# Redesigning an antibody Fv against a CARD domain-containing protein

The target, a CARD domain-containing protein from *Myripristis murdjan*: DKKLRAARTAFINRTSRPVLDALLDELLKLKIINNREMETVRAQPRTEKAQELIDMVINKGAAASSLMITVFCELDPFLSTELNISFYLVLVLQTVPSL

The starting Fv, numbered sequentially along each chain: VH: EVQLQESGPSLVKPSQTLSLTCSVTGDSLTSGSWNWIRKFPGNKLEYMGYISSAGVINYNPSLKSRISITRDTSKNQYYLQLNSVTTEDTATYYCARWRLLSPDHYWGQGTTLTVSS VL: DVLMTQTPLSLPVSLGDQASISCRSSQSLVFIDGINALEWYLQKPGQSPKLLIYKASERASGVPDRFSGSGSGTDFTLKISRVEAEDLGVYYCFQSSHRPKTFGAGTKLELK

The predicted pose of the binder on its target:
Amino acid sequence: DKKLRAARTAFINRTSRPVLDALLDELLKLKIINNREMETVRAQPRTEKAQELIDMVINKGAAASSLMITVFCELDPFLSTELNISFYLVLVLQTVPSL
Amino acid sequence: EVQLQESGPSLVKPSQTLSLTCSVTGDSLTSGSWNWIRKFPGNKLEYMGYISSAGVINYNPSLKSRISITRDTSKNQYYLQLNSVTTEDTATYYCARWRLLSPDHYWGQGTTLTVSS
Amino acid sequence: DVLMTQTPLSLPVSLGDQASISCRSSQSLVFIDGINALEWYLQKPGQSPKLLIYKASERASGVPDRFSGSGSGTDFTLKISRVEAEDLGVYYCFQSSHRPKTFGAGTKLELK
């Protein structure tokens, strides 16, 4: 619970703008997001961009979240390891079904 | 049609720095991950490291402080430097654009570099 | 480092034979959602390595269906159902689940 919030919060607070922009570009190419979603998120300041990006992907489900984690691990291997982001995002989607 | 081409010297003396260039056409360095791999005599492959589309680097720890991977996005080129080379660094060097968990892989042709006194 | 052990190191075949190559890792290659970040490459003489299989079992584009990959965790297999002359070369398994990313030592598929 708090670990889940910390992982999301840490992503929002610590992911740099170049990594966020690259992540958006990759997710568009993978068709996880569409052009409208890209335009909405890209225009925002860094913190709001990070928040909207991670929340939008989480809402798209486990497969989208796993692809985002995969892309993020390649884009920023040090931050993704330090945050243990791959385990937290996957665990959240698999172990806490929303009702 | 992403194309990668390695270039640089074919011979380097021990203790010097190996420097190679990968020239990329058909895509921007801001897409995918940009890797260096080498194949030793005897057909063993070693993954050396990469620079991501966001400019973040990750190196094989076995190469520690000897390796440097950089890029110039305006020239659409990325670079390998390996310091303090020995004859054990003699290999064919490949640049490659990869995406993790994906079939989207492009390799250069490779360039053979010999370290000899 | 994750050690990738390929067996055999040399595999002599006749054309039309079935071939089977094993790859074992010193640690589980499960990455996310049960996906194994295990790839198979073929390198023919004078060429760059070519991706055959990714995610342990998915064929890359243009790879004939006589190639199949299987396995999970630490044990993986590449099979060629009917070997053709164009299949000869050195096969490598490769893991990207753990840093550093590592290759197996290679298996040379060659004519008897």

The structures and binding effects described here are computed predictions, not measurements.

## VH L100Y and VL D33G

VH L100, in CDR-H3, rests against target T70 and E74, while VL D33, in CDR-L1, hydrogen-bonds to target S66. The L100Y/D33G variant is predicted to bind the target worse. Its placement is uncertain, but tyrosine may crowd the leucine's site, and glycine has no side chain to reach S66. The starting Fv remains the working design.

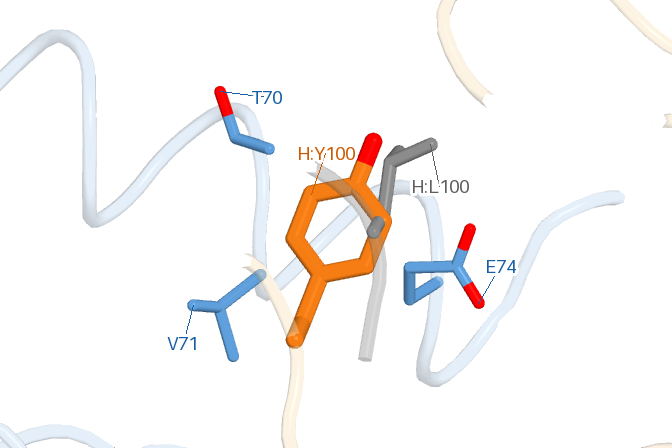
VH L100Y near target T70, V71 and E74, with the old side chain gray, the new one orange and target residues blue. Dashes in these pictures mark polar contacts in a single prediction; the text goes by what most predictions agree on, which may be fewer bonds.

## VH A54V/L100N

VH A54, in CDR-H2, touches target V19, and VH L100 lies against target T70 and E74. Following A54V/L100N, the binder is expected to bind much less tightly. No reliable complex emerges. Valine may need too much room, or asparagine may replace a useful nonpolar surface poorly.

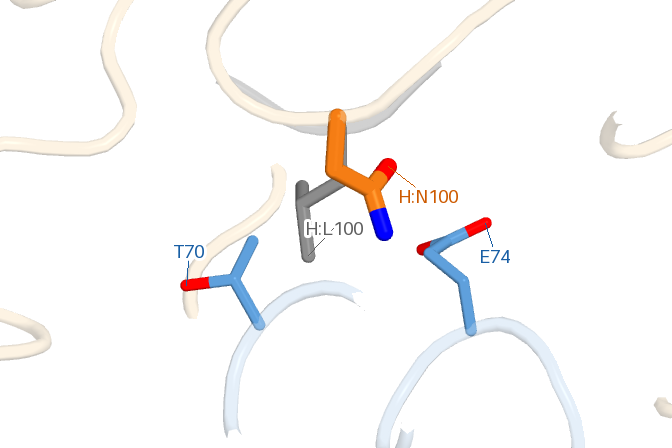
VH L100N overlaid on the earlier pose, with target T70 and E74.

## VH G32P/Y50N and VL F31I

The backbone of VH G32 hydrogen-bonds to target E26. VH Y50 bonds to the backbone of target E74 and leans on E74 and P77, while VL F31 covers target T70 and C73. Once all three changes are introduced, the predicted interaction weakens sharply. The pose is unresolved and the cause cannot be singled out: proline lacks a backbone NH, and two aromatic rings disappear.

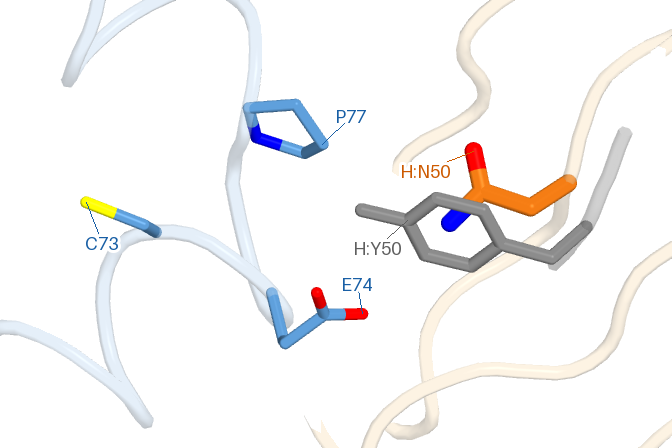
VH Y50N with target C73, E74 and P77.

## VH S52P

VH S52, in CDR-H2, touches target L75 and hydrogen-bonds to its backbone. Modeling suggests that, upon S52P, the binder loses much of its affinity. No dependable pose remains, probably because proline removes the hydroxyl and constrains the loop.

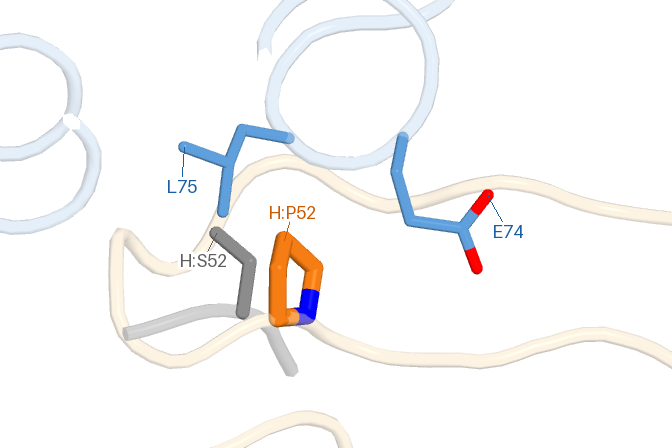
VH S52P with target E74 and L75.

## VH S52R/L100I

These changes replace VH S52, the partner of target L75, and VH L100, beside target T70 and E74. S52R/L100I is predicted to weaken binding greatly. The geometry is uncertain. Arginine may be too long for serine's close approach, and isoleucine's different branching may also matter.

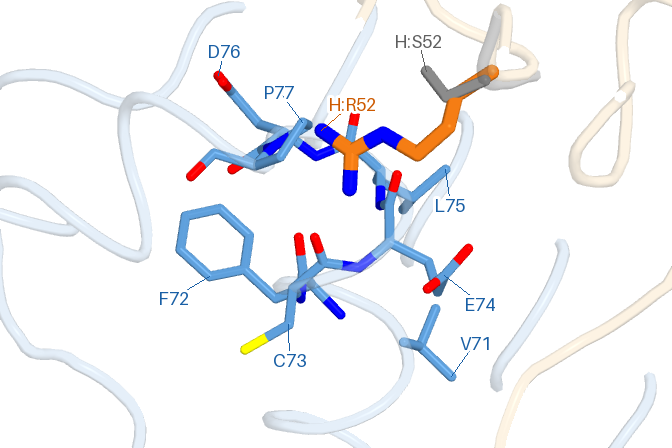
VH S52R overlaid on the earlier pose, with target V71 through P77.

## VH S52K/R99H

VH S52 bonds to target L75. VH R99, in CDR-H3, forms a salt bridge with target E26 but lies near the like charge of target K29. The S52K/R99H variant is predicted to bind far worse. It has no trustworthy pose. A poor fit at position 52 would match the earlier results, although histidine may contribute.

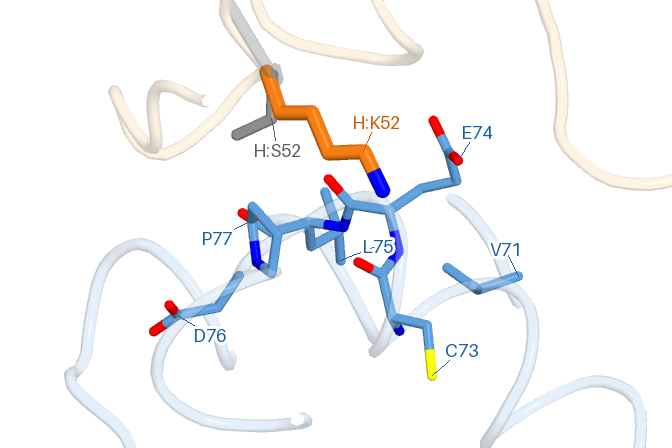
VH S52K overlaid on the earlier pose, with target V71 and C73 through P77.

## VH S53N

VH S53, in CDR-H2, only grazes target A22, E26 and L75. Following S53N, the binder is expected to hold the target much less tightly. The model cannot settle on a pose, and such faint contacts do not explain the loss. There may be little room for a larger side chain.

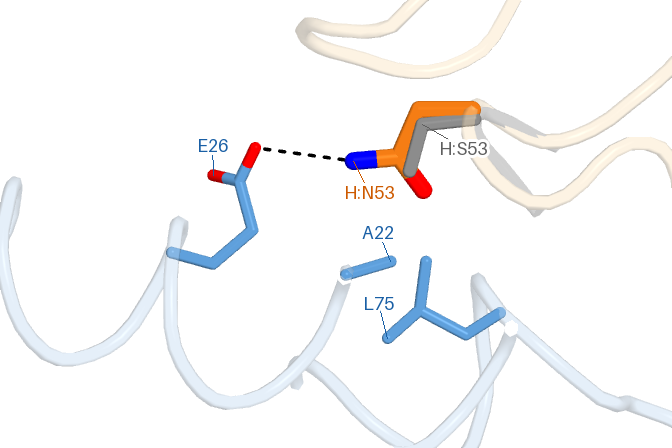
VH S53N with target A22, E26 and L75.

## VH S31T

VH S31, in CDR-H1, hydrogen-bonds to target K29. Once S31T is introduced, the predicted interaction strengthens. Threonine keeps the bond and also nestles against target E26 and K29. Its extra methyl group probably adds contact surface without sacrificing the hydroxyl. This variant becomes the working design.

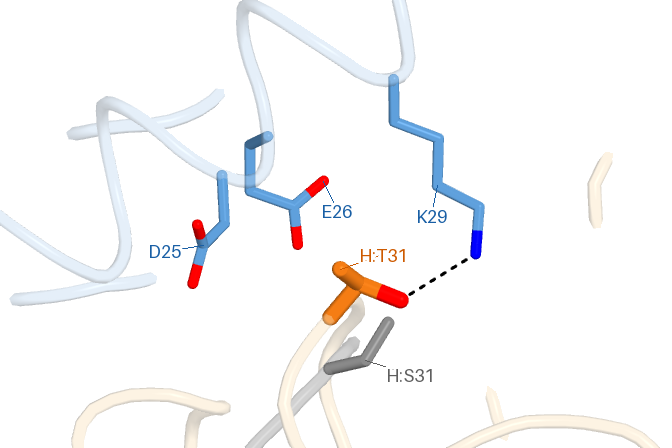
VH S31T with target D25, E26 and K29.

## VH D27N/N58K and VL F31L

In the working design, VH D27 forms a salt bridge with target K29, VH N58 touches target P77, and VL F31 meets target C73. Modeling suggests that, with D27N/N58K and F31L, the binder loses a great deal of affinity. Its position is unclear. The neutralized aspartate, a lysine beside a nonpolar patch and the missing ring are all plausible causes.

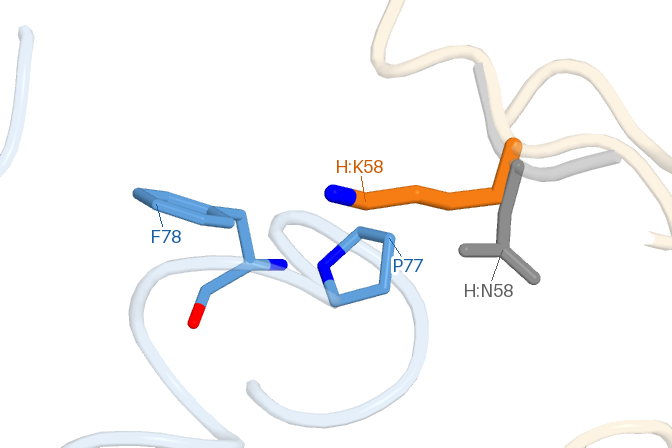
VH N58K overlaid on the earlier pose, with target P77 and F78.

## VH G32H/S53G

VH G32 makes a backbone hydrogen bond to target E26, and VH S53 brushes target A22, E26 and L75. G32H/S53G is predicted to strengthen binding. Histidine retains the backbone bond, while glycine stays in faint contact with A22 and L75. Nearby, VH S33, V56 and R99 gain contact with target E74, D76 and L30, respectively. VH R99 also escapes the like charge of target K29, though VL R99 loses a bond to the backbone of target C73.

The loops may be seating better. Glycine's small size fits the earlier S53N result, but neither change is tested alone. Both enter the working design.

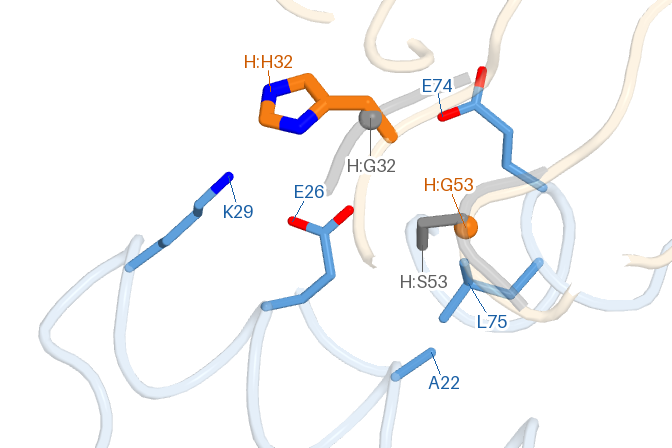
VH G32H/S53G with target A22, E26, K29, E74 and L75.

## VH N58V/W98L/R99T

VH N58 lies against target P77, and VH W98 skims target E74. VH R99 pairs with target E26 and touches target L30. The N58V/W98L/R99T variant is predicted to bind the target better. V58 meets both P77 and F78 of the target, a nonpolar patch that plausibly suits valine. L98 and T99 only graze E74, so the salt bridge to E26 is dispensable in this setting.

VH H32 now rests on E26 and hydrogen-bonds to target K29, and VH A54 reaches target P18. VH T31 and S33 lose some packing with K29 and E74, respectively. The gain belongs to the three changes together, and all are carried forward.

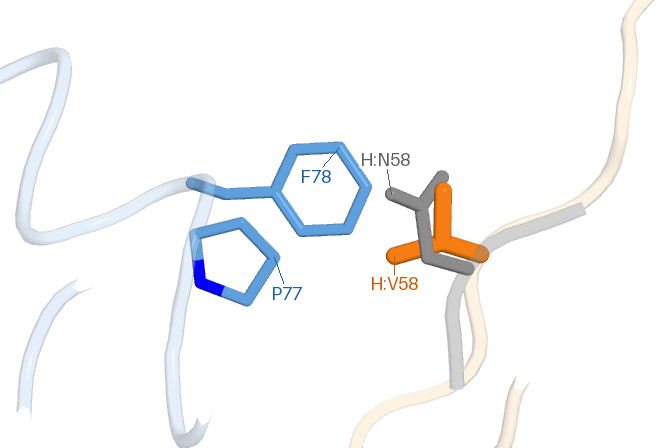
VH N58V with target P77 and F78.

## VL I32G

VL I32, in CDR-L1, sits against target I69. Following I32G, the binder is expected to bind less tightly. Glycine only brushes target F87, and the pose shifts. VL F31 trades target C73 for F87 and Y88, while VL R99 gains Y88 but loses F78 and its bond to the P77 backbone. Isoleucine probably helps hold VL in place, so the working design keeps it.

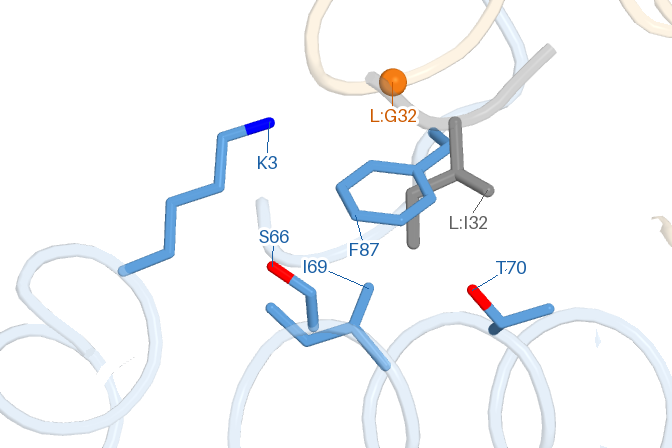
VL I32G with target K3, S66, I69, T70 and F87.

## VL I32V/R99K/K101V

VL I32 contacts target I69. In CDR-L3, VL R99 lies along target P77 and F78 and bonds to the P77 backbone, while VL K101 forms a salt bridge with target E74. Once I32V/R99K/K101V is introduced, the predicted interaction weakens markedly. No convincing pose is found. Losing the charge opposite E74 is one likely cause, but the shorter side chains at 32 and 99 may also fit poorly.

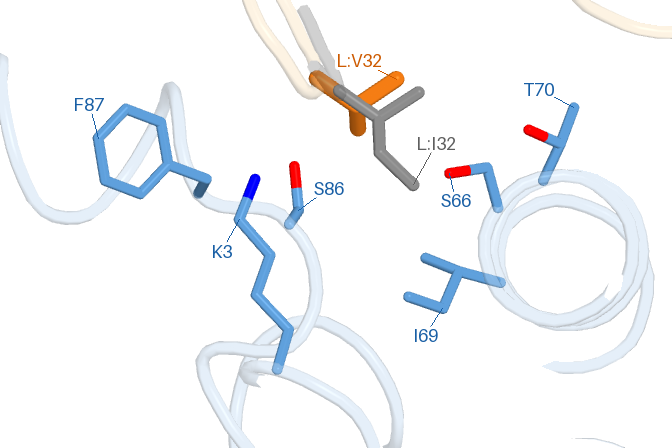
VL I32V overlaid on the earlier pose, with target K3, S66, I69, T70, S86 and F87.

## VH D27W/V58Y

VH D27 pairs with target K29, and VH V58 sits on target P77 and F78. Modeling suggests that D27W/V58Y costs the binder much of its affinity. The arrangement is uncertain. Tryptophan cannot form the salt bridge, and tyrosine may overfill the valine's site.

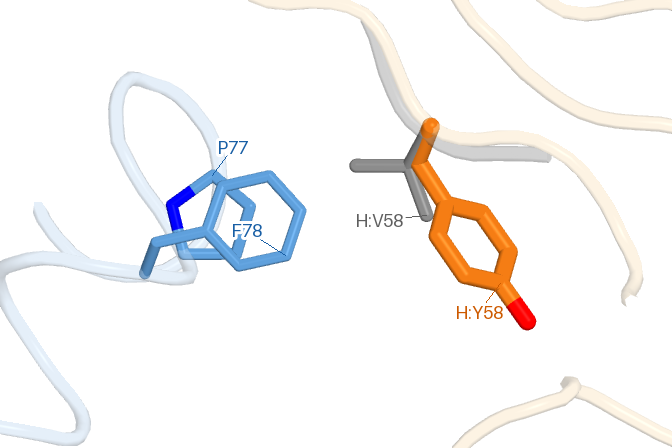
VH V58Y overlaid on the earlier pose, with target P77 and F78.

## VH S52Q and VL S28R/D33N

VH S52 bonds to the backbone of target L75, and VL D33 to target S66. VL S28, in CDR-L1, has no lasting target contact. Together, S52Q and S28R/D33N are predicted to weaken binding severely. The pose is unreliable. Glutamine can donate a hydrogen bond but may be too long here, and the VL changes could add to the loss.

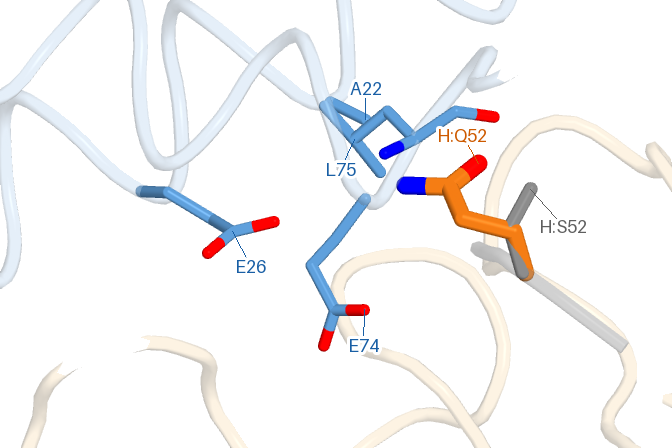
VH S52Q overlaid on the earlier pose, with target A22, E26, E74 and L75.

## VL R99F/K101W

VL R99 engages target P77 and F78, and VL K101 pairs with target E74. The R99F/K101W variant is predicted to bind far worse. It cannot be placed with confidence. The aromatic rings offer packing surface but probably cannot make up for the lost hydrogen bond and salt bridge.

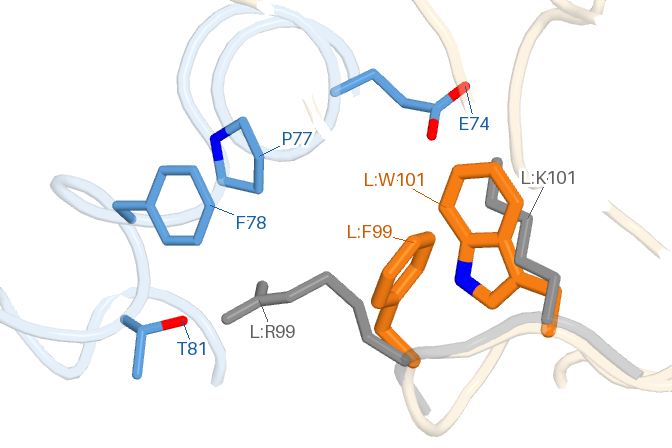
VL R99F/K101W overlaid on the earlier pose, with target E74, P77, F78 and T81.

## VH T30I/V58M and VL Q27Y

VH T30 lightly touches target A22, VH V58 covers target P77 and F78, and VL Q27 makes no stable contact. Following T30I/V58M and Q27Y, the binder is expected to bind much less tightly. No clear pose results. Methionine, though nonpolar, may fit less well than compact valine, but either peripheral change could be responsible.

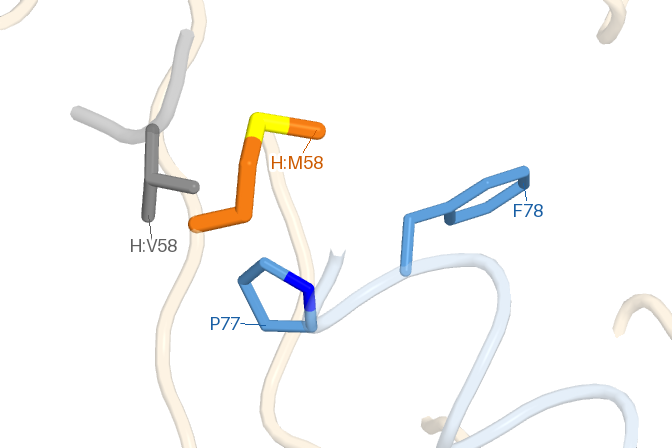
VH V58M with target P77 and F78.

## VL S28R

VL S28 has no persistent contact with the target. Once S28R is introduced alone, the predicted interaction weakens. Arginine finds no steady partner either, yet VL R99 loses target F78 and its bond to the target P77 backbone. The effect seems indirect, and the contacts do not reveal how it arises. The working design keeps serine.

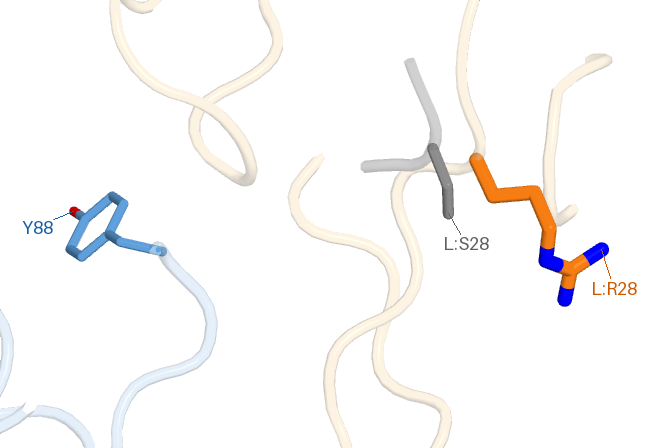
VL S28R with target Y88.

## What the target wants from a binder

The best design carries VH S31T/G32H/S53G/N58V/W98L/R99T with VL unchanged. It is predicted to bind far better than the starting Fv, and its modeled interface is moderately confident.

Its sequence is: VH: EVQLQESGPSLVKPSQTLSLTCSVTGDSLTTHSWNWIRKFPGNKLEYMGYISGAGVIVYNPSLKSRISITRDTSKNQYYLQLNSVTTEDTATYYCARLTLLSPDHYWGQGTTLTVSS VL: DVLMTQTPLSLPVSLGDQASISCRSSQSLVFIDGINALEWYLQKPGQSPKLLIYKASERASGVPDRFSGSGSGTDFTLKISRVEAEDLGVYYCFQSSHRPKTFGAGTKLELK

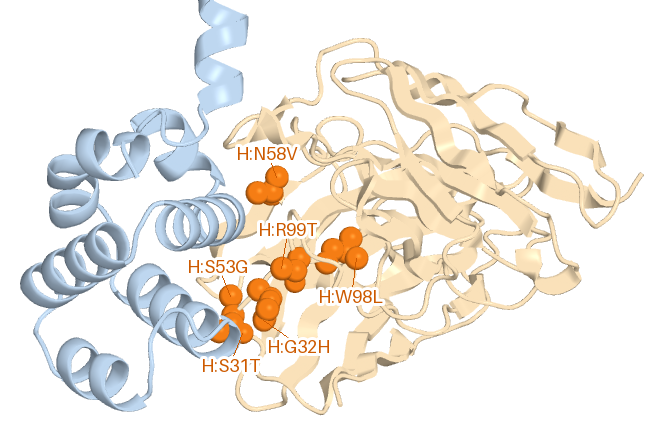
The final complex, with the target pale blue, the binder pale orange and side chains that differ from the start as orange spheres.

Around target D25, E26 and K29, the predictions favor polar side chains that can also pack. VH T31 and H32 touch E26 and hydrogen-bond to K29, while acidic VH D27 supplies a salt bridge. VH R97 remains near the like charge of K29, and no variant tests it.

Target E74 and L75 take precisely placed polar partners: positive VL K101 and the hydroxyls of VH S33, Y50 and S52. The predictions favor serine at VH 52 and very little bulk at VH 53.

At target P77 and F78, they favor the compact nonpolar VH V56 and V58, with VL R99 adding packing and a bond to the target backbone. Further nonpolar contacts join VH A54 to target P18 and V19, VH L100 and L101 to T70, VL F31 to C73, and VL I32 to I69. VL D33 adds a hydrogen bond to target S66.

The clearest changes to avoid, each predicted to weaken binding alone, are VH S52P, VH S53N, VL I32G and VL S28R. With evidence only from combined changes, the predictions also disfavor long side chains at VH 52 and 58, replacing VH L100 or VL F31, and removing the charges of VH D27, VL D33 or VL K101.